Interviewer: The target is a phage tail protein from a Bacteroidales bacterium, possibly just one domain of it: MDGTRVFQYQLTIKYGTKLIKGLKTTGLKIKPNYEEILLKEQEGDPEEELIDYDTEMSIAGDTWERAASEAATHEDFETLREAASSGVSVAFVYGRMSSGEKIVSGNAKLQDWSEDAGSEKKAGSWSGSMKAVKGTVVFGTYSG

The starting nanobody, numbered sequentially along its chain, is: EVQLVESGGGLVQAGGSLRLSCVASGIKVKDDMLAWYRQPPGNERDWVATILEDILIYADSVKGRFTVSRDNAKNTLYLQMNSLEPEDTATYYCWDTINGIWGQGTLVTVSS

Every structure and outcome here is computed, and none is measured.

True or false: compared with the starting design, G100Q changes predicted binding very little.

Designer: False; predicted binding improves. G100 in CDR3 has no steady contact, whereas glutamine reaches the target, hydrogen-bonds to S89, including its backbone, and rests against N107. That reach probably helps, although nearby contacts also shift: the binder's M33 trades target A91 and S105 for V93. This becomes the working design.

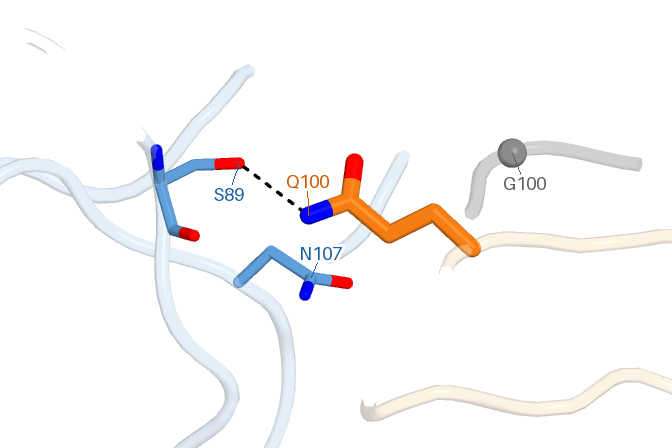
G100Q near target S89 and N107, with the old side chain gray, the new one orange and target residues blue. The close-ups each come from a single predicted structure, whose polar contacts are dashed; the text goes by what most predictions agree on, which may be fewer bonds.

Interviewer: Is the I57R variant predicted to bind less or more avidly than the working design?

Designer: Much less avidly. I57 in CDR2 lies against target I103 and G140, and with arginine no reliable binding pose emerges. A long, charged side chain presumably suits that nonpolar patch poorly. Isoleucine stays.

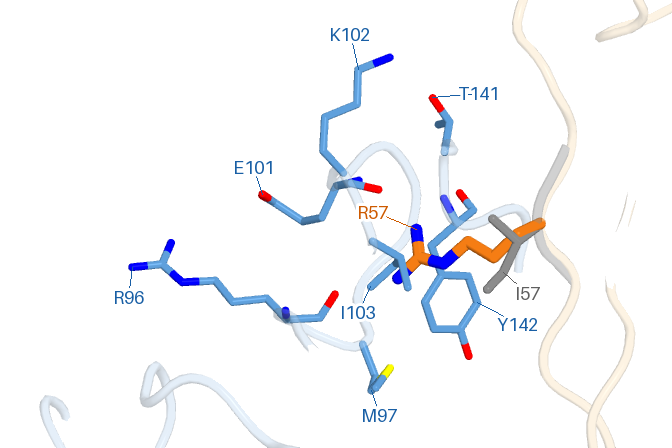
I57R overlaid on the earlier pose, with target residues including K102, I103 and Y142.

Interviewer: Could T97I boost the binder's predicted avidity?

Designer: No, binding likely stays level. T97 in CDR3 touches target A91 and makes a backbone hydrogen bond to N107. Isoleucine gives up both and leans on T136, while the binder's M33 moves from target V93 to A91 and G106. Gains and losses seem to cancel, so the mutation is not kept.

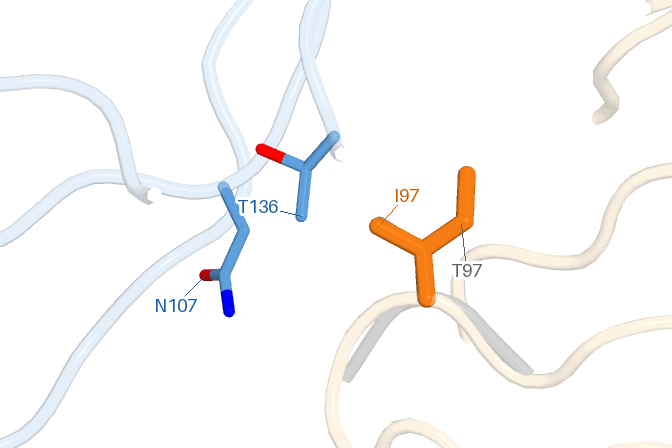
T97I beside target N107 and T136.

Interviewer: Is predicted binding preserved, improved or reduced following T97V?

Designer: Improved. Valine also gives up the A91 and N107 contacts, but settles against target G106, and the binder's M33 shifts as it does with isoleucine. Valine is shaped like threonine, with a methyl replacing the hydroxyl, so this spot may favor a compact, nonpolar branch. T97V joins the working design.

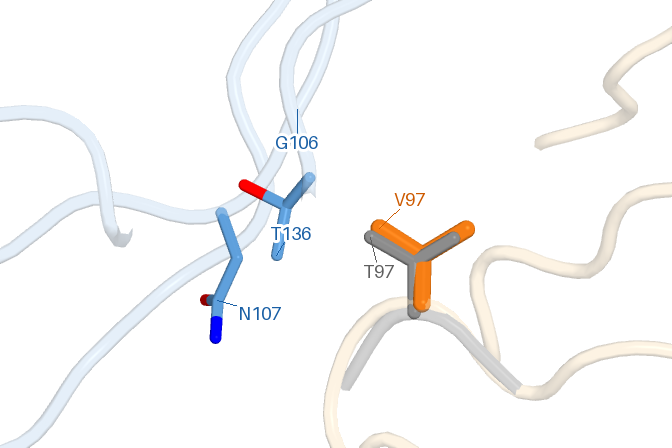
T97V among target G106, N107 and T136.

Interviewer: True or false: L56T changes predicted binding very little.

Designer: True. L56 in CDR2 shares a backbone-to-backbone hydrogen bond with target S143 and also rests against it. Threonine loses the packing but retains the bond, which suggests that the main chain matters most here. The working design keeps leucine.

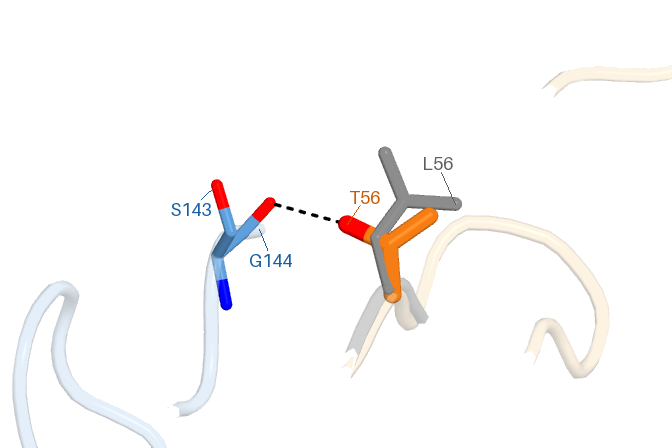
L56T next to target S143 and G144.

Interviewer: Should we expect the D32Y variant to bind less or more avidly?

Designer: About equally avidly. Neither aspartate nor tyrosine at this CDR1 position makes lasting contact with the target, so the aromatic ring apparently has nothing to offer. It is not carried forward.

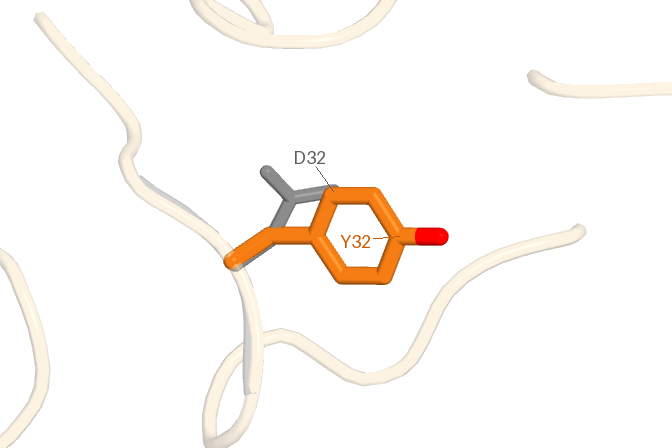
D32Y, with no target residue close enough to draw.

Interviewer: Could D32E+I55V+I98V boost predicted avidity?

Designer: Yes, it likely boosts binding. E32 still sits clear of the target. V55 in CDR2 keeps isoleucine's contacts with target K14, V93 and Y142, and V98 in CDR3 still meets A91 and N107, though a backbone hydrogen bond to N107 disappears. The binder's M33 adds a contact with target S105. These small shifts do not clearly explain the gain, and no single mutation can take the credit. All three enter the working design.

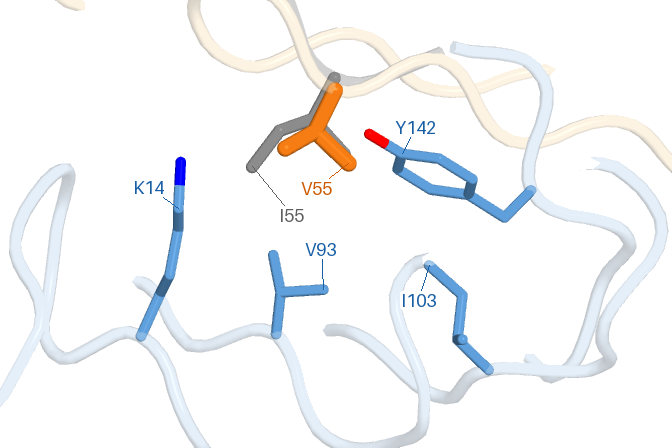
I55V amid target K14, V93, I103 and Y142.

Interviewer: Is predicted binding preserved, improved or reduced following T50D?

Designer: Greatly reduced, with no dependable pose. T50 in CDR2 only grazes target S105 and V138. Aspartate may put a charge where the interface shields it from water without supplying a positive partner. Threonine remains.

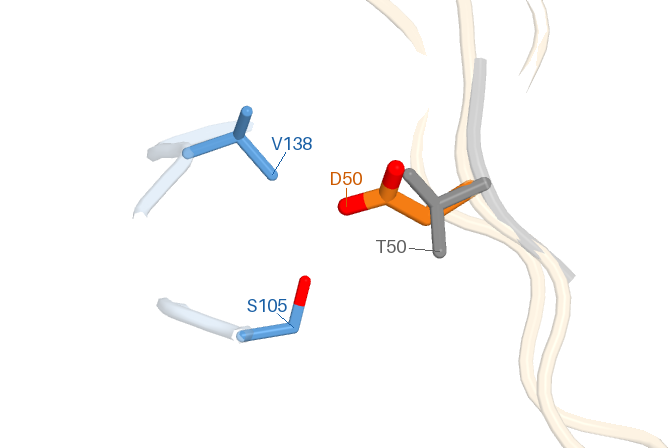
T50D overlaid on the earlier pose, near target S105 and V138.

Interviewer: True or false: I57F changes predicted binding very little.

Designer: False; predicted binding deteriorates sharply, and the binder finds no convincing placement. Phenylalanine is hydrophobic, like the isoleucine that fits against target I103 and G140, so that property alone is not enough. Together with the arginine result, this suggests a site with little room for larger side chains. I57 stays.

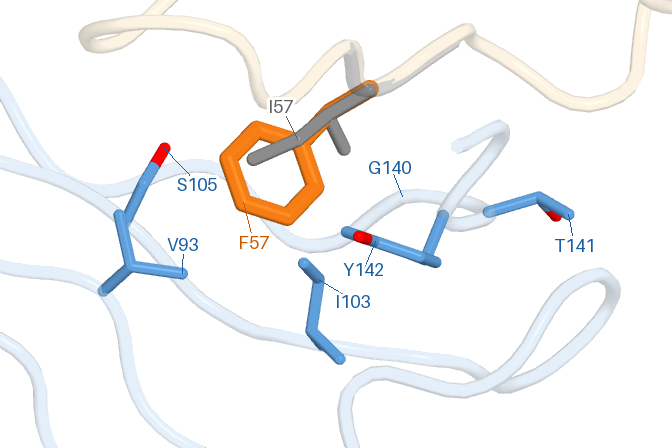
I57F overlaid on the earlier pose, with target residues including V93, I103 and G140.

Interviewer: Is the L56F variant predicted to bind less or more avidly than the working design?

Designer: About equally avidly. Phenylalanine keeps both the backbone hydrogen bond and the packing with target S143. Neighboring side chains in a strand point opposite ways, which may be why position 56 accepts a ring that position 57 does not. With nothing gained, leucine stays.

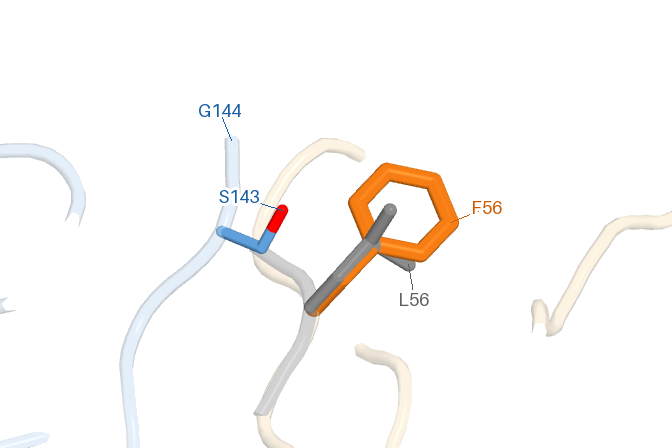
L56F alongside target S143 and G144.

Interviewer: Could D54Y+V55M+L56H boost predicted avidity?

Designer: No, it likely reduces binding severely, and no trustworthy pose remains. In the working design, D54 in CDR2 forms a salt bridge with target K14, V55 nestles against K14, V93 and Y142, and L56 pairs with S143. Tyrosine removes the negative charge, and methionine may crowd valine's site. Histidine seems a less likely cause, given the tolerance at 56, but the effects cannot be separated. None is kept.

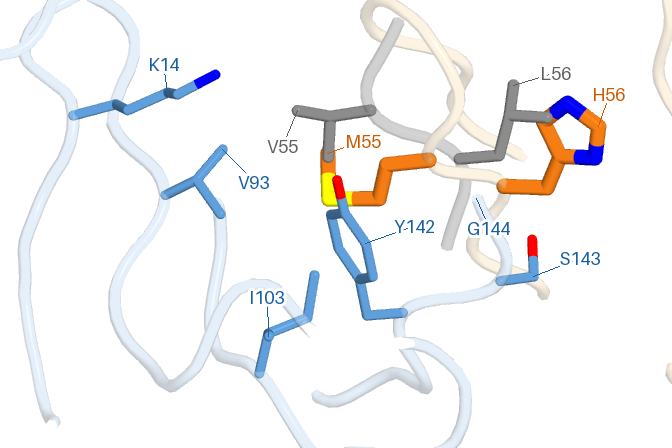
V55M and L56H with target residues including K14, V93, Y142 and S143.

Interviewer: Is predicted binding preserved, improved or reduced following Y58K?

Designer: Preserved. Like Y58 in CDR2, lysine makes a backbone-to-backbone hydrogen bond with target T141 and lies against S143. Its long carbon chain can apparently stand in for the ring, while the main chain holds the pairing. The working design retains tyrosine.

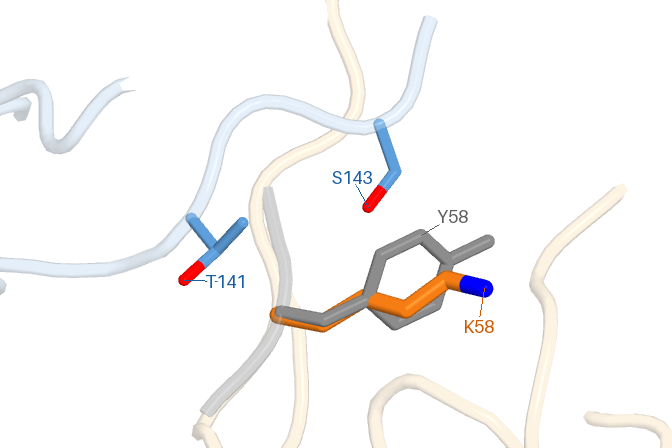
Y58K beside target T141 and S143.

Interviewer: True or false: D54P changes predicted binding very little.

Designer: False; predicted binding deteriorates badly, leaving no credible pose. Proline cannot make aspartate's salt bridge to target K14, and its ring restricts the backbone, which could distort the CDR2 turn. Both variants that replace D54 fare poorly, but neither isolates the role of the charge. Aspartate stays.

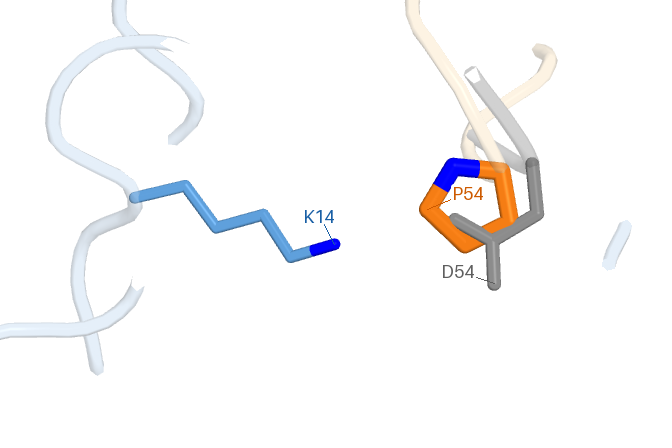
D54P overlaid on the earlier pose, near target K14.

Interviewer: Should we expect the V97A variant to bind less or more avidly?

Designer: Much less avidly. Alanine restores the backbone hydrogen bond to target N107 but loses valine's contact with G106, and the binder's neighboring V98 comes away from A91 and N107. Threonine, isoleucine and valine all branch close to the backbone, so alanine may be too small to brace this part of CDR3. Valine remains.

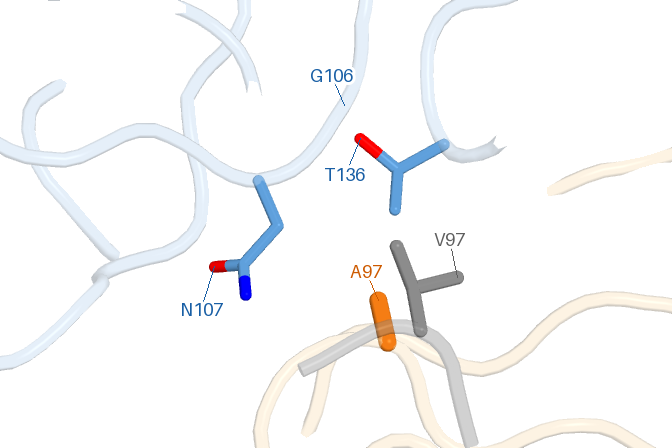
V97A among target G106, N107 and T136.

Interviewer: Could M33Q+V55I+V98I boost predicted avidity?

Designer: No, it likely reduces binding greatly, and the pose becomes uncertain. M33 in CDR1 spans target A91, S105 and G106, where glutamine's polar amide may fit worse than methionine's nonpolar tip. The other two mutations restore isoleucines present in earlier working designs, at the target's V93 and A91 patches respectively. That casts suspicion on M33Q, though it is not tested alone. The working design is unchanged.

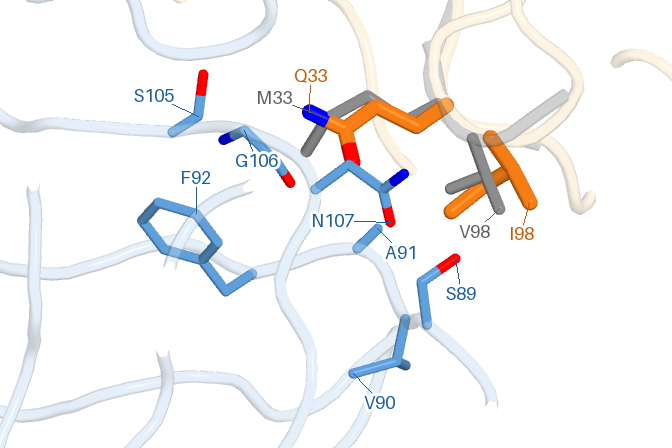
M33Q and V98I overlaid on the earlier pose, with target residues including A91, S105, G106 and N107.

Interviewer: Is predicted binding preserved, improved or reduced following E53D+I57V+Q100M?

Designer: Greatly reduced, with no well-supported pose. Aspartate shortens E53 in CDR2, which touches target T17, and valine trims I57 where it meets I103 and G140. Methionine removes the amide of Q100, which by now only brushes target N107, V133, K134 and T136. Underfilling the sensitive site at 57 is plausible, but any of the three could contribute. None is carried forward.

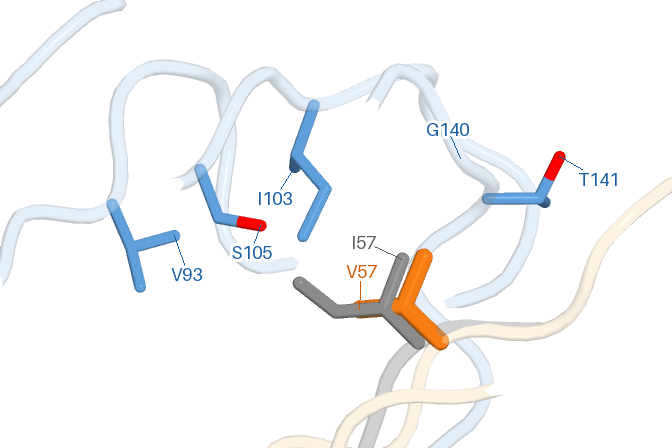
I57V with target residues including V93, I103 and G140.

Interviewer: Which design comes out best overall?

Designer: The one carrying D32E+I55V+T97V+I98V+G100Q. It is predicted to bind far better than the starting design, with moderate confidence in the modelled interface. Its sequence is: EVQLVESGGGLVQAGGSLRLSCVASGIKVKDEMLAWYRQPPGNERDWVATILEDVLIYADSVKGRFTVSRDNAKNTLYLQMNSLEPEDTATYYCWDVVNQIWGQGTLVTVSS

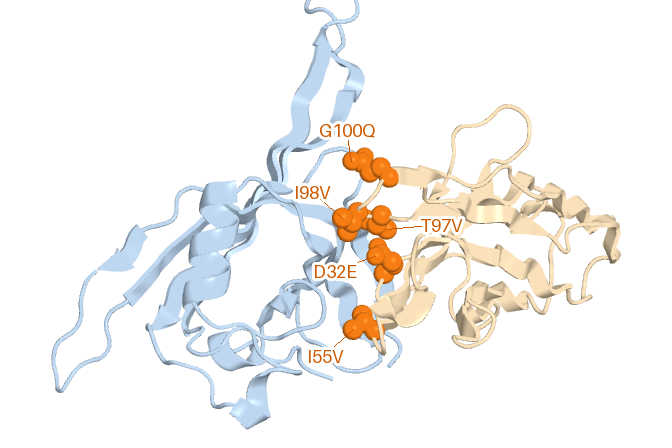
The final complex, with the target pale blue, the binder pale orange and side chains that differ from the start as orange spheres.

Interviewer: What does this target want from a binder?

Designer: The predictions favor a CDR2 that pairs with the target's edge, through backbone hydrogen bonds from binder positions 56 and 58 to target S143 and T141. Those two positions accept quite different side chains. Between them, isoleucine is favored at 57, against target I103 and G140. Valine suits 55, beside target V93 and Y142, and aspartate at 54 meets target K14.

Across target A91 and S105 to N107, the predictions favor modest nonpolar side chains: methionine at binder position 33 and valine at 97 and 98. Glutamine is preferred to glycine at 100, although its early hydrogen bonds do not persist. The binder's W47 covers target V138 to G140, D60 forms a salt bridge with target K102, and W95 rests on target T136, but these binder positions are never varied.

The changes to avoid, on these predictions, are arginine or phenylalanine at 57, aspartate at 50, proline at 54 and alanine at 97. A close fit appears to count for more than added bulk.